Scientist: The target is a response regulator transcription factor from Nonomuraea, possibly just one domain, and the binder is a nanobody, numbered sequentially.

Target: MRVEDAAFDSVFTSLSKREAEVMDLIATGQSNGEIAQRLFLSEKTVKNHVNRIYAKLGVDSRVRAIGLWRSRQE

Starting nanobody: DVQLVESGGGLVQAGGSLRVSCAASGRTSGDYAMGWFRQAPGKEREFVAAIIWRNGNTYYADSVKGRFTISRDSAKNTVYLQMNSLKPEDTAVYYCAAVDILRLRRLFPKGNADYWGQGTQVTVSS

Computed backbone of the complex, before any changes:
Amino acid sequence: MRVEDAAFDSVFTSLSKREAEVMDLIATGQSNGEIAQRLFLSEKTVKNHVNRIYAKLGVDSRVRAIGLWRSRQE
Amino acid sequence: DVQLVESGGGLVQAGGSLRVSCAASGRTSGDYAMGWFRQAPGKEREFVAAIIWRNGNTYYADSVKGRFTISRDSAKNTVYLQMNSLKPEDTAVYYCAAVDILRLRRLFPKGNADYWGQGTQVTVSS
Repeated sequence: MRVEDAAFDSVFTSLSKREAEVMDLIATGQSNGEIAQRLFLSEKTVKNHVNRIYAKLGVDSRVRAIGLWRSRQE
Repeated sequence: DVQLVESGGGLVQAGGSLRVSCAASGRTSGDYAMGWFRQAPGKEREFVAAIIWRNGNTYYADSVKGRFTISRDSAKNTVYLQMNSLKPEDTAVYYCAAVDILRLRRLFPKGNADYWGQGTQVTVSS
């Protein structure tokens, strides 16, 4: 089988560097409050990042986002 | 379960255009990607195009880029494949497919999916 793997990898490249950093923290189980403290952001700002991440990944929940993010390691 | 029904296939001359449709019905428990595969006689099923349902992002095989366009109508739960500048080598049965987005990267490149339609024949005459 040969398919252009780069075409499917673009799902993950749509996140900005900061958004990828936030998504990594989400995937390690940190809450929005914990992420806010770690990144020196307000919890509201983190929530906005999280919502934008979900939209860019094409999912509507934290569990689904984590699952998708981890699938990139396969 | 999700049921996929393709329509719009047919016979068209080379250089022509054709649009195929895939209506989805039934329940999904999560976000899906939908797409099109095709299989010519004696060949393996190959990926053509995909769309991420929630955000509309699209992906195409190199062989169809610039000629085919995948789109969706969220209100009708329908995916379209507009095929322009058709060539005889585009002749195939076109299958609609759906896959949970978490499995998209693993399944679609290997010619696999969670759900399949029964296919619609597209024949491009020279």

What is the site like?

Colleague: It is mostly helical, taking in parts of the target's Val3 to Val11 and Ala55 to Glu74 stretches, with a loop at Gly58 to Asp60. All structures and binding outcomes here are computed, and none is measured. The starting nanobody has no reliable pose on the target.

Scientist: Would I regret ordering the nanobody with Asp31→Tyr/Arg54→Ser/Ile101→Val?

Colleague: Probably; predicted binding gets worse. These mutations remove a charge each from CDR1 and CDR2 and shorten a CDR3 side chain. Neither version docks convincingly, so contacts cannot explain the decline.

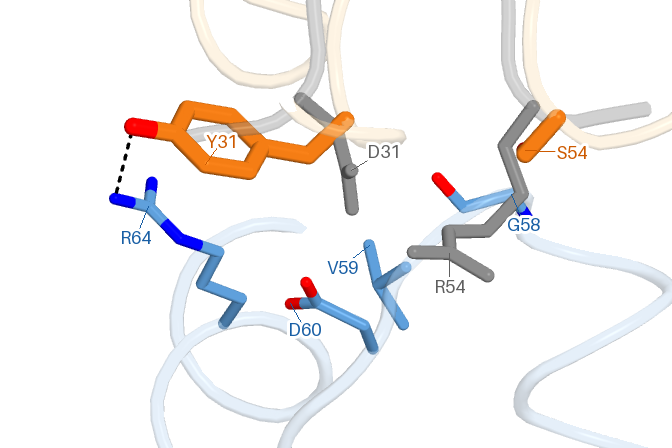
Asp31→Tyr and Arg54→Ser near the target's Gly58, Val59, Asp60 and Arg64, with old side chains gray, new ones orange and target residues blue. The close-ups each come from a single predicted structure, whose polar contacts are dashed; only those that persist from model to model count as bonds in the text.

Scientist: How would you classify the effect of Leu104→Ile/Arg105→Lys/Arg106→Met on binding?

Colleague: Decreased, in the prediction. CDR3 loses both of these guanidinium groups and one positive charge, but with no settled pose I cannot tie that to a lost contact.

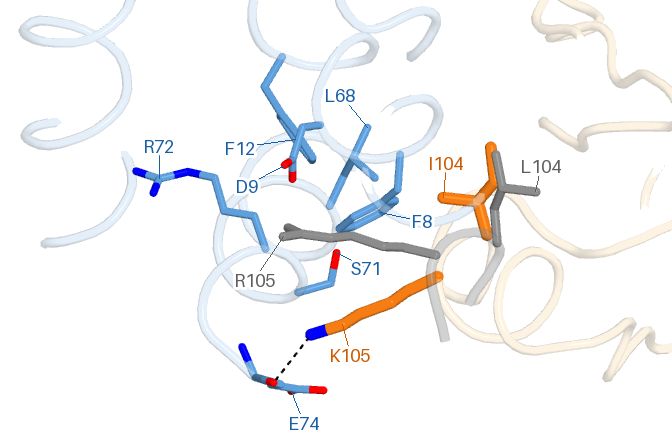
Leu104→Ile and Arg105→Lys near the target's Phe8, Ser71, Arg72 and Glu74.

Scientist: Is Arg54→Thr favourable or unfavourable?

Colleague: Neither; it is predicted to be neutral. The CDR2 threonine does find a modelled position, lying against the target's Gly58 and hydrogen bonding to its backbone. That brings no clear gain, so the starting design stays.

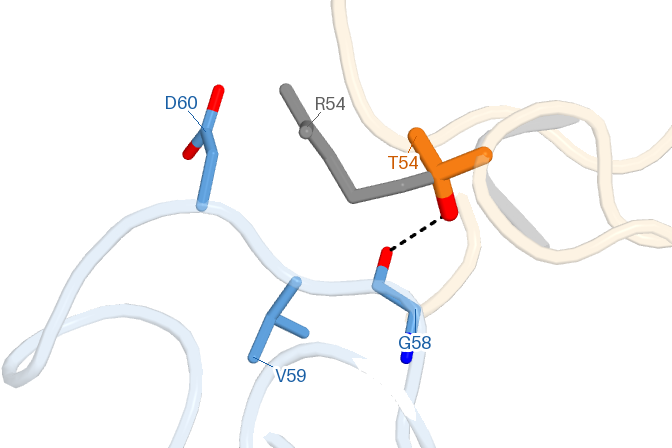
Arg54→Thr beside the target's Gly58, Val59 and Asp60.

Scientist: Should I expect Tyr59→Ile/Leu104→Tyr/Arg105→Trp to boost binding?

Colleague: No, expect a decline. CDR2 loses an aromatic ring and CDR3 gains two. The placement remains uncertain, and the three effects cannot be separated.

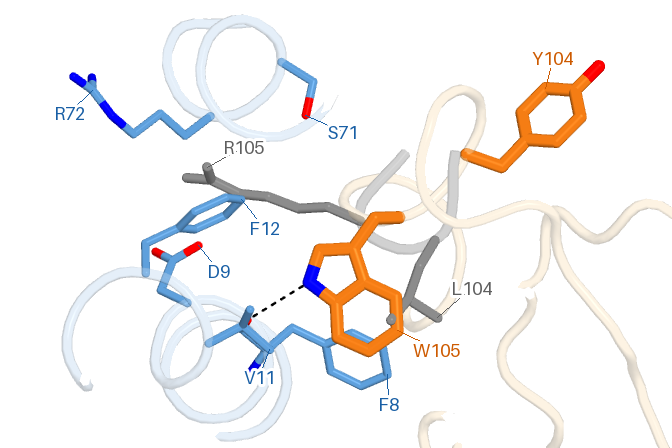
Leu104→Tyr and Arg105→Trp near the target's Phe8, Val11, Phe12 and Arg72.

Scientist: Is Asp31→Ser/Arg54→Gly/Pro109→Leu likely to gain or lose affinity?

Colleague: Likely neither; predicted affinity holds. Dropping two charges and a rigid CDR3 proline still leaves no dependable pose to interpret. The starting design remains the best design so far.

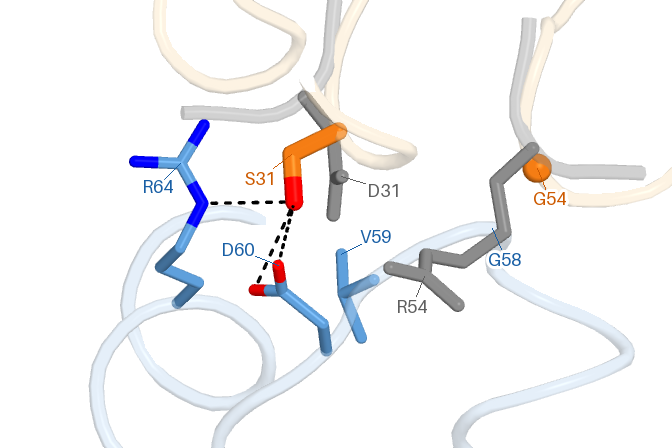
Asp31→Ser and Arg54→Gly near the target's Gly58, Asp60 and Arg64.

Scientist: Can you tell me whether Tyr59→Val alone improves affinity?

Colleague: Yes, predicted affinity improves. The nanobody now takes up a defined pose, with this CDR2 valine resting on the target's Ala7 and Phe8. A compact nonpolar side chain plausibly fits that helix face better than a long tyrosine. This becomes the best design so far.

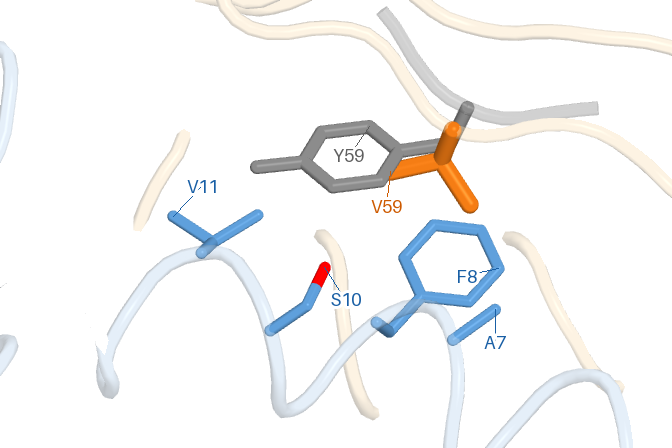
Tyr59→Val beside the target's Ala7, Phe8, Ser10 and Val11.

Scientist: Building on that, would I regret ordering Ile101→Glu/Leu107→Phe/Pro109→Leu?

Colleague: No, predicted binding improves greatly. In CDR3, Ile101 lies against the target's Leu68; glutamate keeps that contact, also leans on the target's Arg64 and forms a salt bridge with it. Leucine at 109 meets the target's Glu4 and Asp5, where proline meets Phe8. Position 107 has no lasting contact either way.

The pose also shifts. The nanobody's Tyr32 gains contacts with the target's Gly58 and Val59 and a hydrogen bond to the Leu57 backbone. The nanobody's Asp31 loses its contact with the target's Val59 and its backbone hydrogen bond to Arg64, but escapes the like charge of Asp60. Better charge pairing may contribute, though no single mutation can take the credit. All three carry forward in the best design so far.

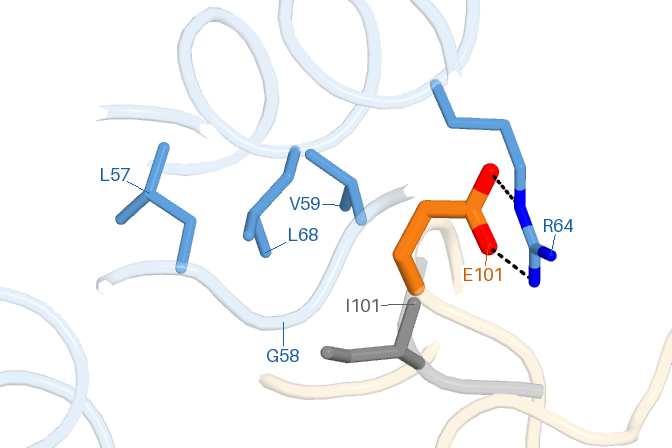
Ile101→Glu beside the target's Leu57, Arg64 and Leu68.

Scientist: How would you classify Asn55→Met?

Colleague: Predicted binding is sharply decreased. In CDR2, Asn55 hydrogen bonds to the backbone of the target's Ala55 and Lys56 and rests on Gly58. Methionine has no side-chain donor to replace the amide, which probably explains why the pose becomes unreliable.

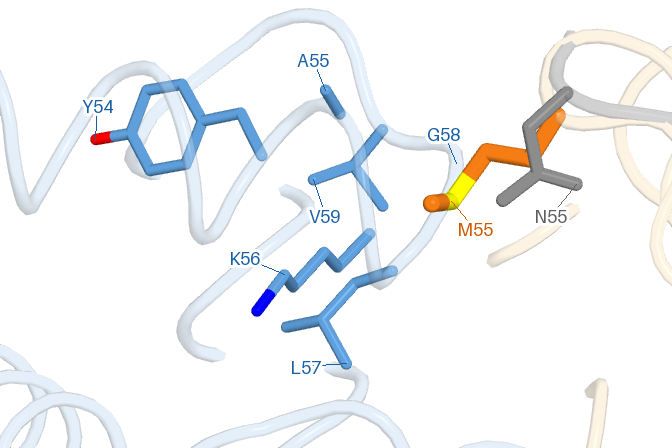
Asn55→Met, overlaid on the earlier design's pose, near the target's Ala55, Lys56 and Gly58.

Scientist: Is Arg54→Val/Asn57→Lys/Phe108→Ile favourable or unfavourable?

Colleague: Strongly unfavourable, by prediction. The nanobody's Arg54 runs along the target's Gly58 to Asp60 loop and pairs with Asp60, which valine cannot do. Its Phe108, in CDR3, covers the target's Ala7 and Phe8, while its Asn57 only grazes Lys56. The variant has no trustworthy pose; losing the salt bridge, the ring or both could be responsible.

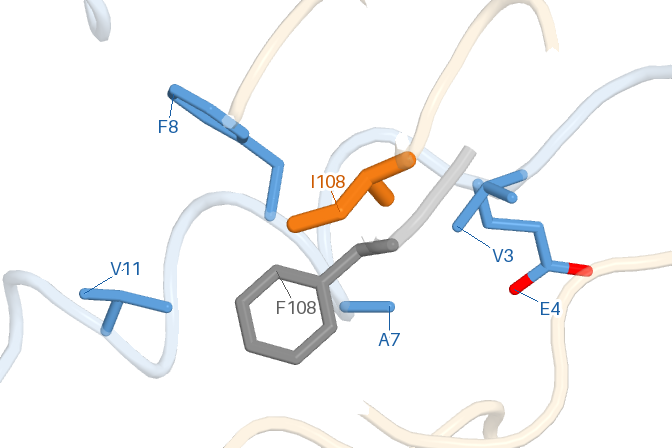
Phe108→Ile near the target's Glu4, Ala7, Phe8 and Val11.

Scientist: Should I expect a boost from Tyr32→Pro?

Colleague: No, expect a steep decline. This CDR1 tyrosine hydrogen bonds to the backbone of the target's Leu57 and sits against Gly58, Val59 and Leu68. Proline offers neither its reach nor its hydroxyl, and may distort the loop. This one mutation is enough to unsettle the modelled pose.

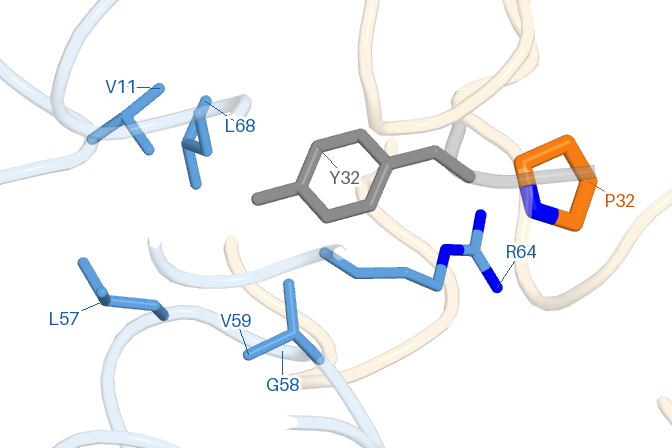
Tyr32→Pro, overlaid on the earlier design's pose, near the target's Leu57, Gly58, Val59 and Leu68.

Scientist: Would Asp31→Glu/Tyr32→Ile/Phe108→Lys gain or lose affinity?

Colleague: It is predicted to lose a great deal, and no longer docks clearly. Asp31 only brushes the target's Arg64, so the other two mutations are likelier causes. Isoleucine cannot make Tyr32's hydrogen bond, and lysine brings a charge to where Phe108 meets the target's nonpolar Ala7 and Phe8.

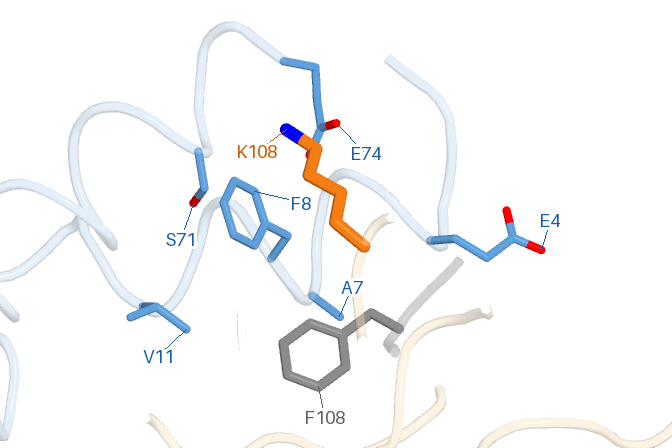
Phe108→Lys, overlaid on the earlier design's pose, near the target's Ala7, Phe8 and Val11.

Scientist: Does Ser29→Val/Leu102→Phe/Leu109→Ser improve affinity?

Colleague: No, predicted affinity drops, although the pose survives. Position 29 in CDR1 loses a faint touch on the target's Arg64. Phenylalanine at 102 meets the target's Gly67 just as leucine does. Serine at 109 keeps the target's Glu4 but loses Asp5, so reduced coverage may be part of the cost.

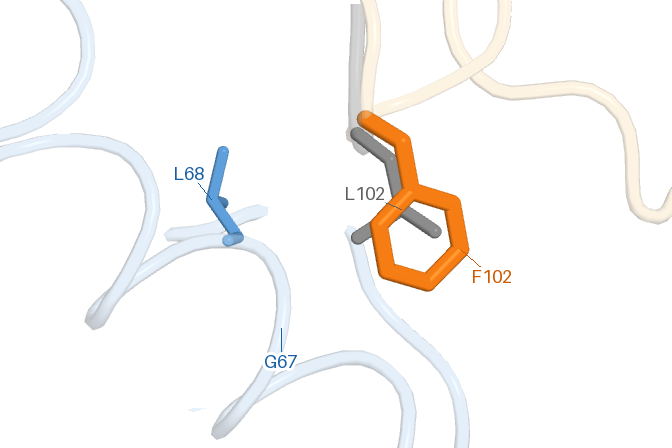
Leu102→Phe beside the target's Gly67 and Leu68.

Scientist: Would I regret ordering Arg105→Lys/Phe108→Pro/Leu109→Pro?

Colleague: Probably; predicted binding gets much worse, with no clear pose left. Arg105 forms a salt bridge with the target's Asp5, lies on Phe8 and hydrogen bonds to the Arg72 backbone. Lysine keeps the charge but may not manage all three. Two adjacent prolines could also reshape CDR3 where Phe108 and Leu109 cover the target's first helix.

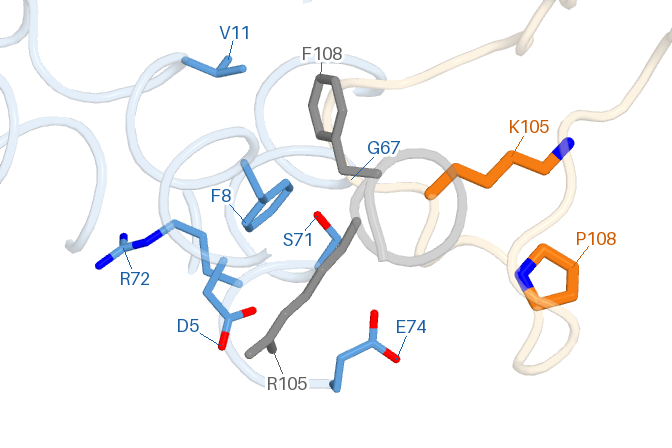
Arg105→Lys and Phe108→Pro, overlaid on the earlier design's pose, near the target's Asp5, Phe8 and Arg72.

Scientist: How would you classify Tyr32→Gly/Asn55→Tyr/Phe108→Trp?

Colleague: Predicted binding is greatly decreased, and the placement becomes uncertain. Glycine removes Tyr32's side chain from the target's loop, tyrosine replaces the small amide that bonds to the target's Ala55 and Lys56, and tryptophan enlarges the ring on its Ala7 and Phe8. Since mutations at 32 and 55 are each damaging alone, this says little about tryptophan at 108.

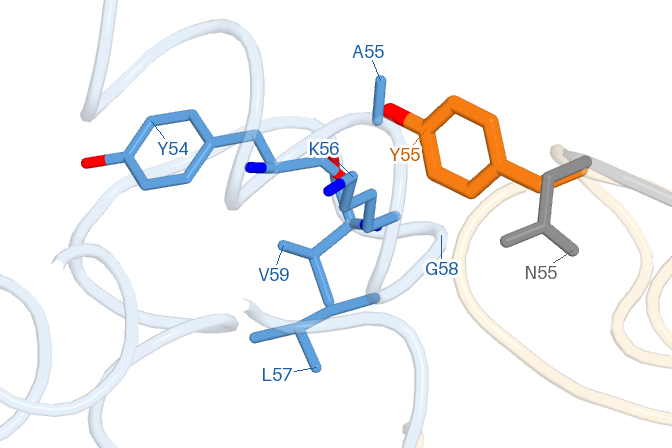
Asn55→Tyr, overlaid on the earlier design's pose, near the target's Ala55, Lys56 and Gly58.

Scientist: Is Ile52→Leu favourable or unfavourable?

Colleague: Unfavourable, in the prediction. Ile52 in CDR2 sits against the target's Val11, whereas leucine only skims Val11 and the target's Leu57. The two side chains are the same size, so the position of the branch seems to matter for a snug fit.

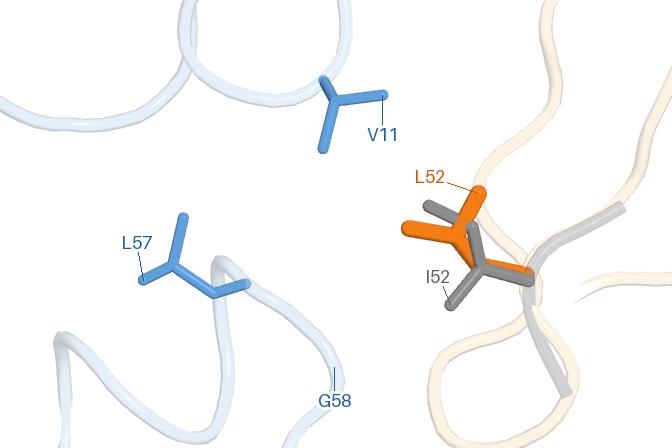
Ile52→Leu beside the target's Val11, Leu57 and Gly58.

Scientist: Should I expect Tyr32→Val/Arg54→Asn/Arg106→Met to boost binding?

Colleague: No, expect a large decline, with no convincing pose. Valine cannot supply Tyr32's hydrogen bond to the target's Leu57. The neutral replacements also remove two salt bridges, from Arg54 to the target's Asp60 and from Arg106 to its Glu74. How the loss divides among them is unknown.

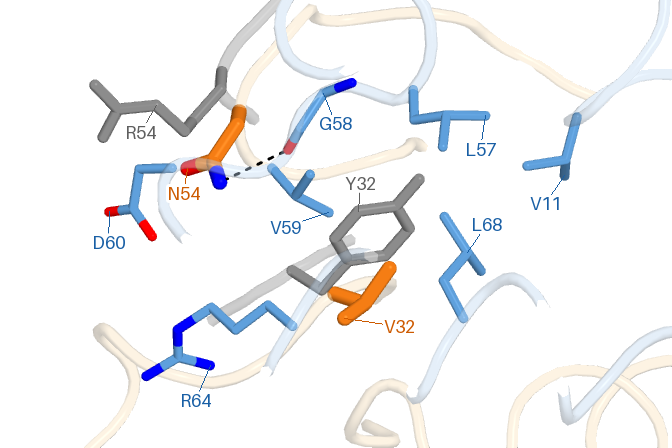
Tyr32→Val and Arg54→Asn near the target's Leu57, Gly58, Val59 and Asp60.

Scientist: Is the nanobody's Val59→Ile likely to gain or lose affinity?

Colleague: Likely neither; predicted affinity holds. Both side chains rest on the target's Ala7, and the extra carbon finds no new partner. Either branched residue appears to suit this spot, and valine stays.

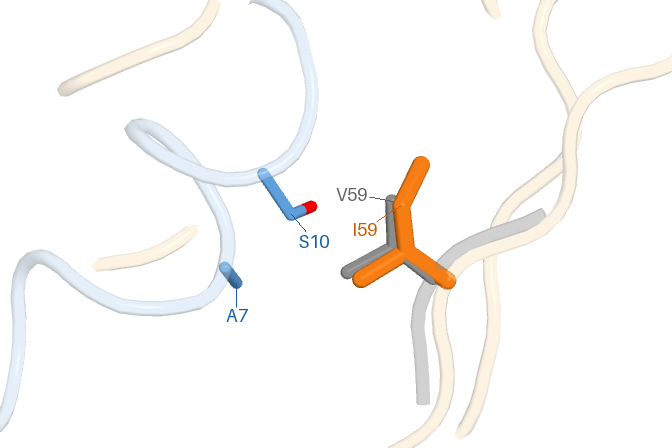
Val59→Ile beside the target's Ala7 and Ser10.

Scientist: Which design comes out best overall?

Colleague: The one from round seven, carrying Tyr59→Val/Ile101→Glu/Leu107→Phe/Pro109→Leu. It is predicted to bind far better than the start, though its modelled interface is only moderately certain.

Final nanobody: DVQLVESGGGLVQAGGSLRVSCAASGRTSGDYAMGWFRQAPGKEREFVAAIIWRNGNTVYADSVKGRFTISRDSAKNTVYLQMNSLKPEDTAVYYCAAVDELRLRRFFLKGNADYWGQGTQVTVSS

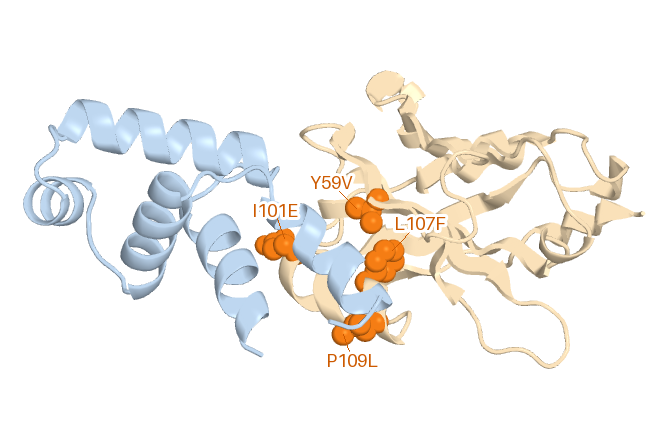
The whole final complex, with the target pale blue, the nanobody pale orange and the side chains that differ from the start as orange spheres.

Scientist: So what does this target want from a binder?

Colleague: The predictions favour side chains that hydrogen bond to the target's backbone from Ala55 to Leu57: the nanobody's Tyr32 and Asn55, each very costly to replace in the single mutations tried.

They also favour well-fitted nonpolar cover for the target's Ala7, Phe8 and Val11, from isoleucine at 52, valine or isoleucine at 59, Leu104 and Phe108. The nanobody's Leu102 adds contact with the target's Gly67, and its Leu109 with Glu4 and Asp5.

Around these, the favoured design pairs opposite charges: its Glu101 with the target's Arg64, and its Arg54, Arg105 and Arg106 with the target's Asp60, Asp5 and Glu74. Within this pose, those four and Phe108 change only alongside other mutations, so their individual worth is inferred.

The predictions argue against tyrosine at 59, leucine at 52, losing the ring and hydroxyl at 32 or the amide at 55, and stripping away several of these aromatic and charged contacts together.